The starting design was a 125-residue nanobody modeled against the strands of a peptidase S26 domain-containing protein from Actinomycetota.

Target: MFGFSTVVVSGNSMSPAYNQGDFLLIRSLSGQRHTFSIGQVYLVQDPNREGVKLLKRLKESRMEHGIIRYWVEGDSKESNDSRSWGWLEGDKFVGKVLLRYRKG

Starting nanobody: QLQLQESGPGLVKPSETLSLTCTVSGGSISSSRYAWGWIRQPPGKGLEWIGHIIYGGRPFYNPSLENRVTISVDTSKNQFSLKLSSVTAADTAVYYCARDDIYYAEVYVRGESYRGQGTLVTVSS

All structures and outcomes here were predicted by computer rather than measured. Numbering runs sequentially along each chain, without an antibody scheme.

The nanobody's CDR3 lay along target residues S5 to V8, pairing backbone to backbone, and reached across to target K53. Its CDR2 met the target's F23, Y101 and R102, while framework residues I39, L47 and W49 covered a hydrophobic patch formed by target F2, F4 and L25. Each variant was built on and compared with the working design, the best one so far.

## Variant 1: H52F/F60H

With H52F/F60H, the binder's predicted hold on the target loosened. Binder H52 had hydrogen-bonded to target Y101, and binder F60 had rested against target Y101 and R102. The variant could not be placed reliably, but phenylalanine cannot make histidine's hydrogen bond, and histidine offers a smaller, more polar ring at 60.

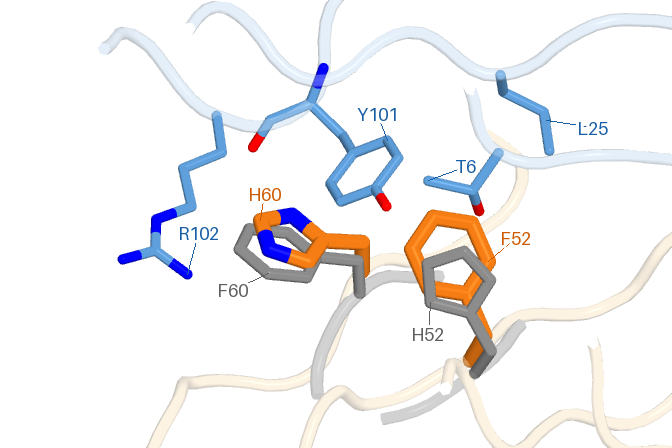
H52F/F60H near target T6, L25, Y101 and R102, with old side chains gray, new ones orange and target residues blue. Only one of the repeated predictions is pictured each time, with dashes for its possible hydrogen bonds; a bond that most other predictions lack is treated as absent in the text.

## Variant 2: I54L/Y103A

In predicted binding, the I54L/Y103A variant was about unchanged, and it was not kept. Leucine still met target F23. Alanine lost tyrosine's packing on target S5 and V7 but preserved the backbone hydrogen bonds to T6 and V8. New framework contacts with target F2 may have compensated.

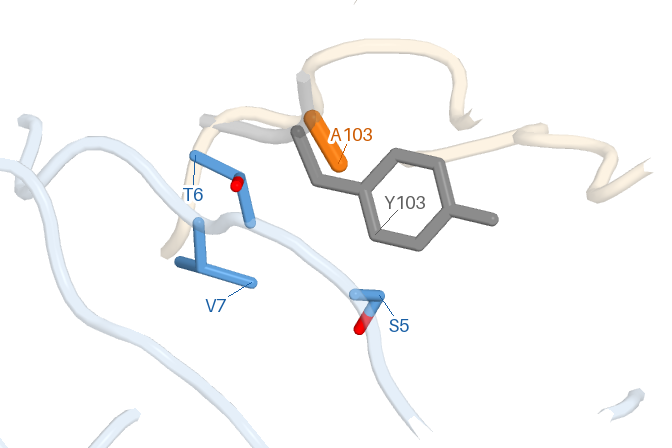
Y103A beside target S5, T6 and V7.

## Variant 3: F60L/I102H

When F60L/I102H was modeled, the complex was destabilized, leaving no trustworthy pose. Leucine removed the aromatic ring beside target Y101 and R102, while histidine put a polar ring where isoleucine had touched target T6 and F23. Either could have hurt.

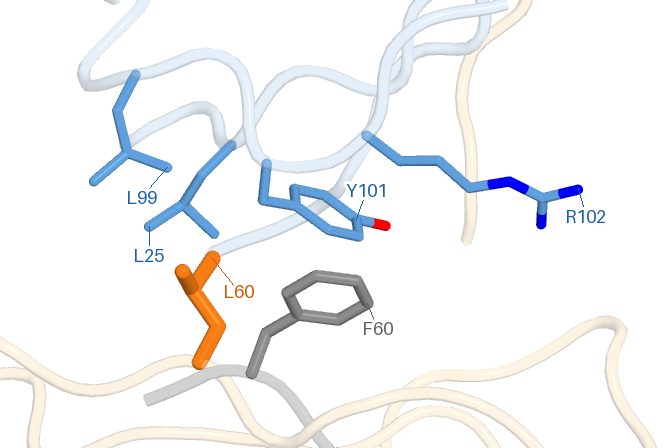
F60L with target L25, L99, Y101 and R102.

## Variant 4: R58M/I102G

The R58M/I102G variant's predicted affinity was lower than the working design's. Binder R58 had only grazed target Y101, whereas glycine erased a side chain that sat on target T6 and F23. That seemed the likelier cost, although the replacements came together and the new pose was uncertain.

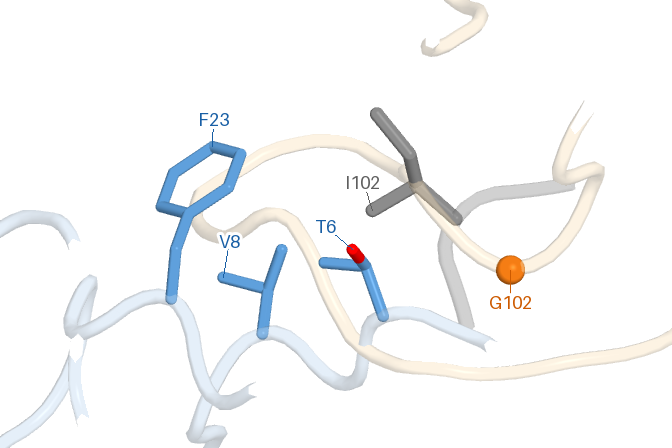
I102G laid onto the earlier design's pose, near target T6, V8 and F23.

## Variant 5: H52W/Y108E

The binder was modified through H52W/Y108E, and its computed affinity fell. The original histidine had bonded to target Y101, and the tyrosine had leaned on target G51. No dependable structure emerged, but tryptophan may have been too bulky for histidine's place.

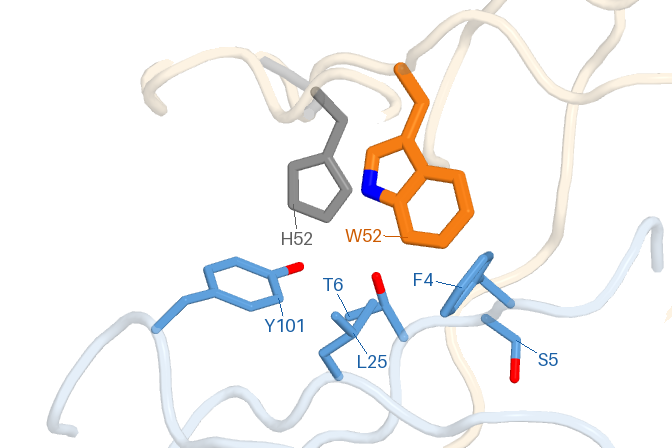
H52W among target F4, S5, T6, L25 and Y101.

## Variant 6: H52W/I102Y

With H52W/I102Y, the modeled grip on the target weakened. Both replacements enlarged side chains already in contact, one against target Y101 and the other against target T6 and F23. Crowding was plausible, though the new contacts could not be established.

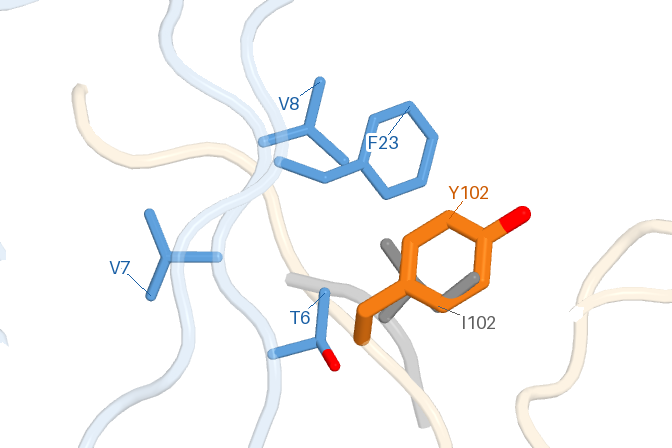
I102Y near target T6, V7, V8 and F23.

## Variant 7: Y103F/Y108E

Predicted binding improved in the Y103F/Y108E variant, which became the working design. Binder F103 kept tyrosine's backbone bonds and its packing on target S5 and V7, and also reached target L43. Shedding the hydroxyl may have suited those greasy valine and leucine neighbors. Binder E108 stayed against target G51 and could also have contributed.

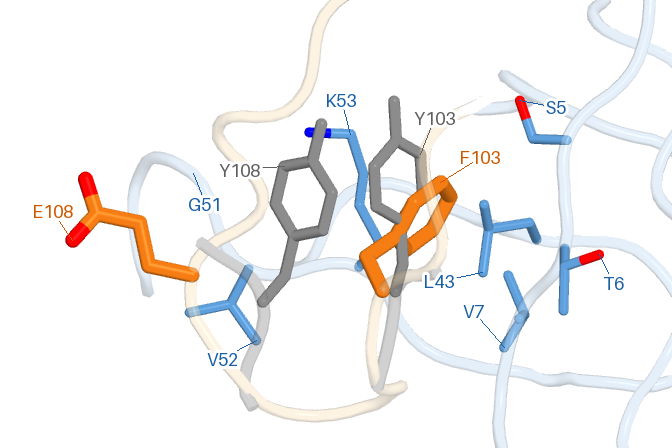
Y103F/Y108E with target S5, T6, V7, L43 and G51.

## Variant 8: D100V/I102H

When D100V/I102H was modeled, the complex was strongly destabilized and its arrangement became unclear. Binder D100 had touched target F4, and binder I102 had touched target T6. Histidine at 102 again accompanied a loss, suggesting a preference for isoleucine, though valine's share was unknown.

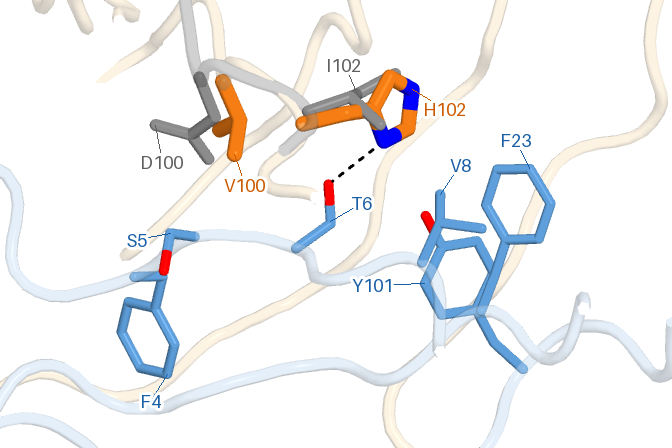
D100V/I102H near target F4, S5, T6 and F23.

## Variant 9: F103P/A105G

Compared with the working design, F103P/A105G had lower predicted affinity. The two original residues had supplied backbone hydrogen bonds to target T6, V8 and S10. Proline lacks an amide hydrogen and glycine adds flexibility, so the pairing may have frayed, but there was no reliable pose to check.

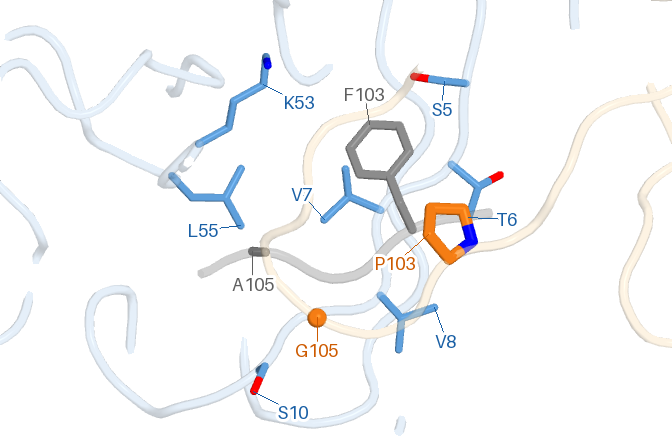
F103P/A105G along target S5 to V8, with S10 and L55.

## Variant 10: F60Y/G111T

After the replacements F60Y/G111T, computed affinity held roughly steady, and the working design stayed. Tyrosine lay against target Y101 and R102 as phenylalanine had. Binder position 111 made no lasting target contact as either glycine or threonine.

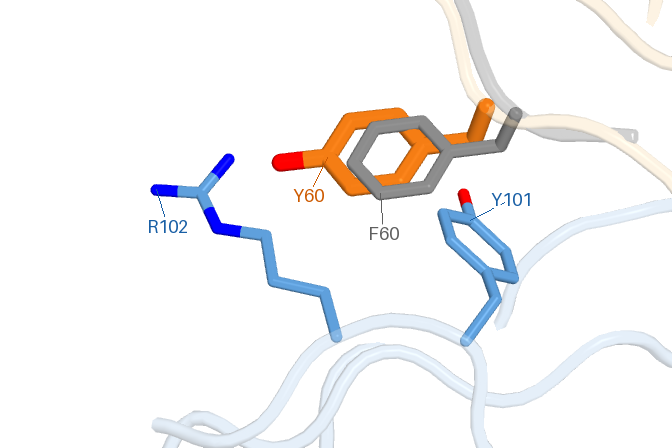
F60Y beside target Y101 and R102.

## Variant 11: F60I/E106R

With F60I/E106R, the predicted hold loosened sharply, and the binder had no convincing placement. Isoleucine removed the ring facing target Y101 and R102. Binder E106 had touched target L54 and paired with the backbone of target K53, so arginine may have brought unwelcome positive charge near that lysine.

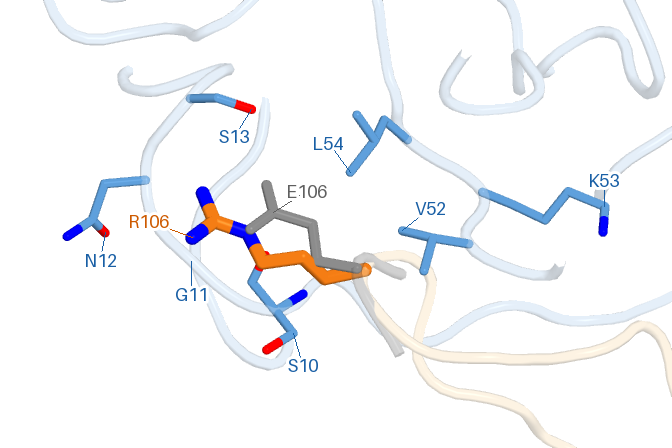
E106R near target S13, K53 and L54.

## Variant 12: F60Y/Y104F

Binding was predicted to improve for F60Y/Y104F, and both replacements were carried forward. Binder Y60 retained the contacts with target Y101 and R102, while binder F104 stayed on target V8 and lost touch with S10. These contacts did not explain the gain, and F60Y had earlier been part of a neutral pair.

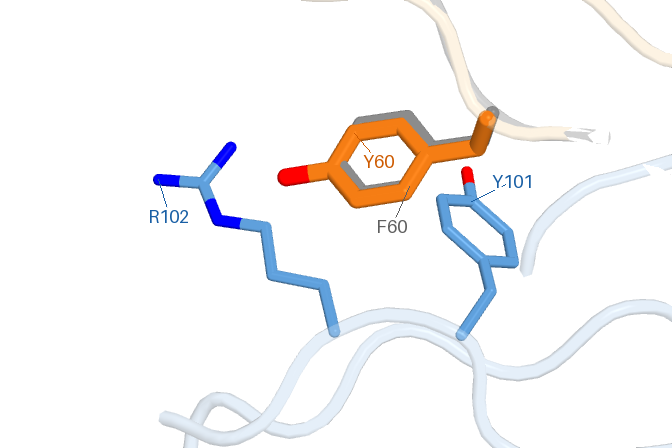
F60Y with target Y101 and R102.

## Variant 13: Y60F/E108Q

Modeling Y60F/E108Q gave a less stable complex. Phenylalanine still met target Y101 and R102, and glutamine still met target G51, so the contacts offered no explanation. The lost hydroxyl or the lost negative charge might have mattered.

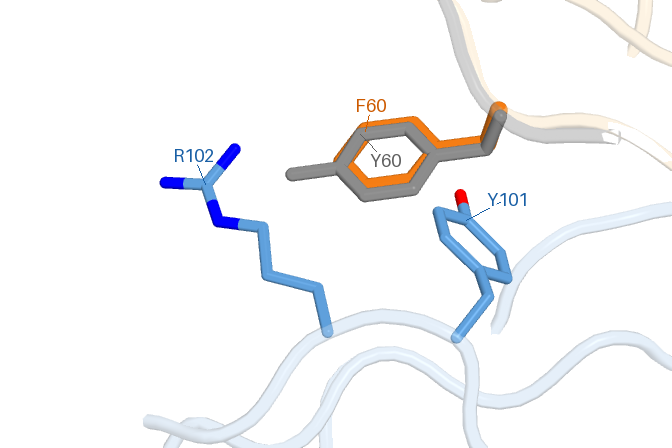
Y60F next to target Y101 and R102.

## Variant 14: I102N/F103L

The I102N/F103L variant's expected affinity was far below the working design's. Asparagine made the side chain on target T6 polar, and leucine removed the ring on target V7. The resulting pose was unresolved, but together they may have undermined the binder's backbone pairing with this strand.

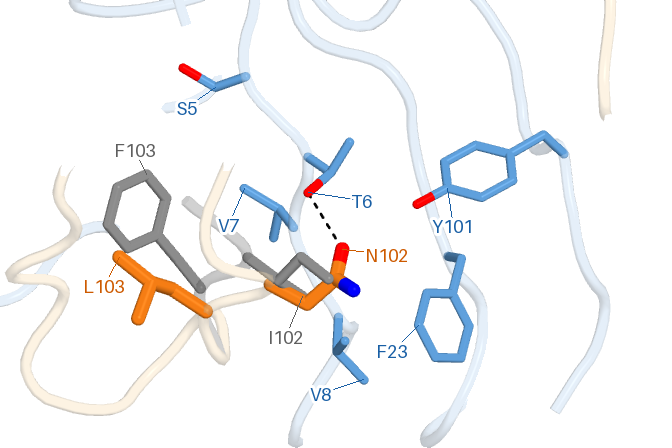
I102N/F103L along target S5 to V8, with F23.

## Variant 15: F104Y/E108D

Modifying the binder through F104Y/E108D left predicted affinity about level, and neither replacement was kept. Tyrosine covered target V8 as phenylalanine had. The shorter aspartate only brushed target E50, G51 and V52, hinting that close packing from binder position 108 was dispensable.

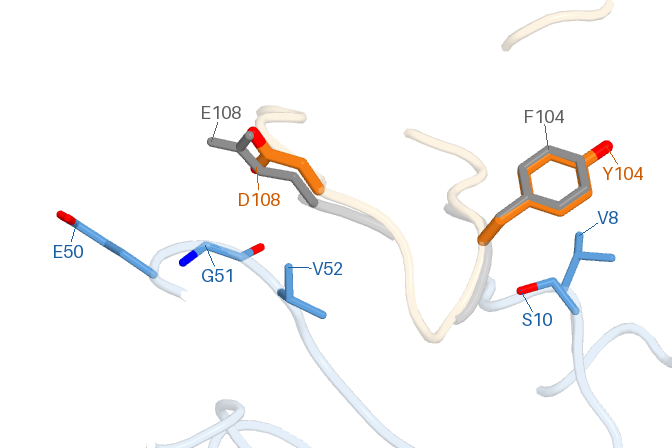
F104Y/E108D near target V8, S10, E50, G51 and V52.

## Variant 16: F104Y/A105F

With F104Y/A105F, the modeled hold was essentially unchanged, so the working design stood. Tyrosine stayed on target V8. Binder F105 kept alanine's contacts with target V8 and L55 and added V7, S10 and L54. However, binder E106 lost its hydrogen bonds to target S13 and K53, perhaps canceling the extra packing.

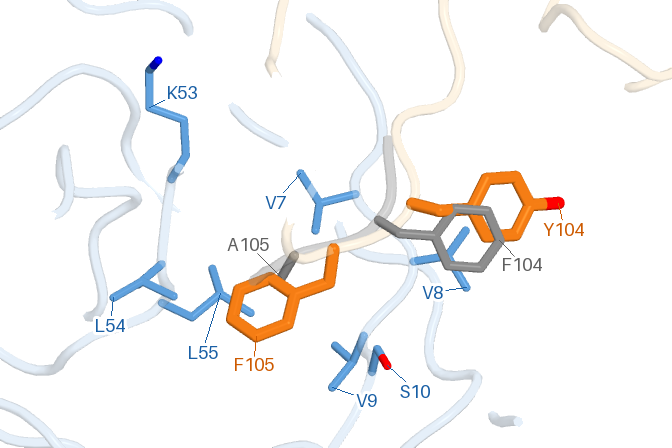
F104Y/A105F among target V7, V8, S10, L54 and L55.

## Variant 17: D100M/D101I

In predicted binding, D100M/D101I was greatly improved, and it became the working design. Binder M100 kept aspartate's contact with target F4 but not S5, and binder I101 preserved the backbone bond to target T6. Elsewhere, binder Y96 gained contact with target F2, and binder F103 with target K53. Removing two charges probably made this stretch easier to bury beside a hydrophobic surface, though neither replacement was tested alone.

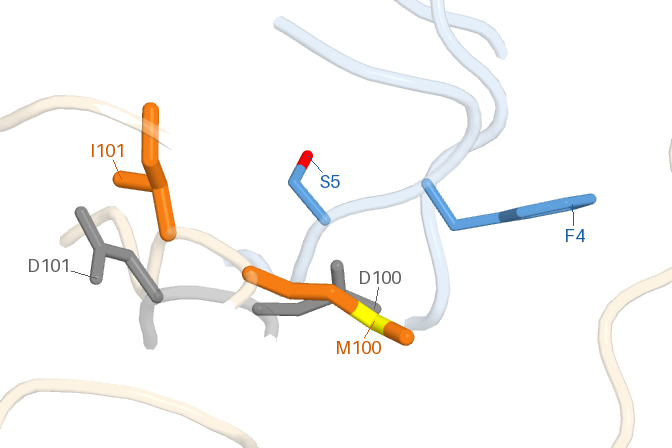
D100M/D101I beside target F4 and S5.

## Variant 18: I101D/F103I

When I101D/F103I was modeled, the complex was severely destabilized. The backbone bonds to target T6 and V8 survived, but isoleucine at 103 packed only against target V7, losing the ring's contacts with M1, S5, L43 and K53. Binder Y96 also left target F2. Lost packing, the restored charge or both could have been responsible.

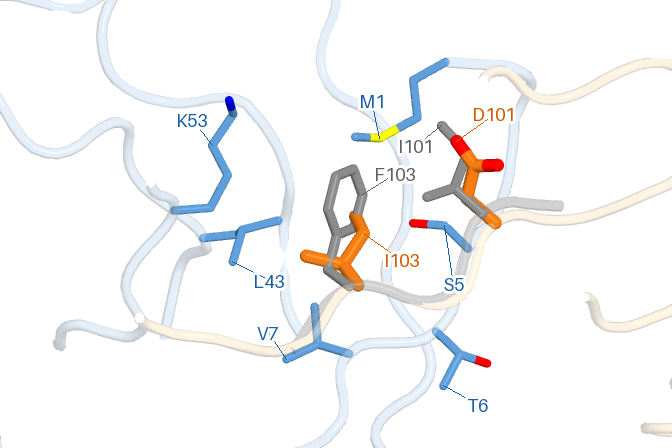
I101D/F103I with target M1, S5, T6, V7, L43 and K53.

## The final design

The best design was variant 17, which carried F60Y/D100M/D101I/Y103F/Y104F/Y108E and was predicted to bind far better than the start.

Final nanobody: QLQLQESGPGLVKPSETLSLTCTVSGGSISSSRYAWGWIRQPPGKGLEWIGHIIYGGRPYYNPSLENRVTISVDTSKNQFSLKLSSVTAADTAVYYCARMIIFFAEVEVRGESYRGQGTLVTVSS

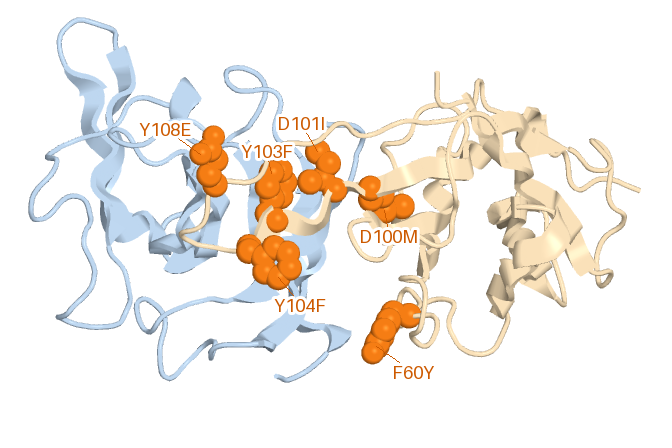
The final complex, with the target pale blue, the binder pale orange and side chains that differ from the start as orange spheres.

The predictions favored a CDR3 that paired its backbone with target T6, V8 and K53 and surrounded those bonds with mostly hydrophobic side chains. On the binder, that meant methionine and isoleucine at 100 and 101, isoleucine at 102, phenylalanine at 103 and an aromatic ring at 104, followed by glutamate at 106 and an acidic residue at 108. Outside CDR3, they favored histidine at 52 and tyrosine or phenylalanine at 60 against target Y101, with a hydrophobic framework face over target F2 and F4.

Because replacements came in pairs, single-position lessons remained inferences, and even alanine at 103 was tolerated in one setting. Still, the predictions argued against larger rings at binder position 52, aliphatic residues at 60, aspartates at 100 and 101, arginine at 106, giving up isoleucine at 102, and proline within the paired strand.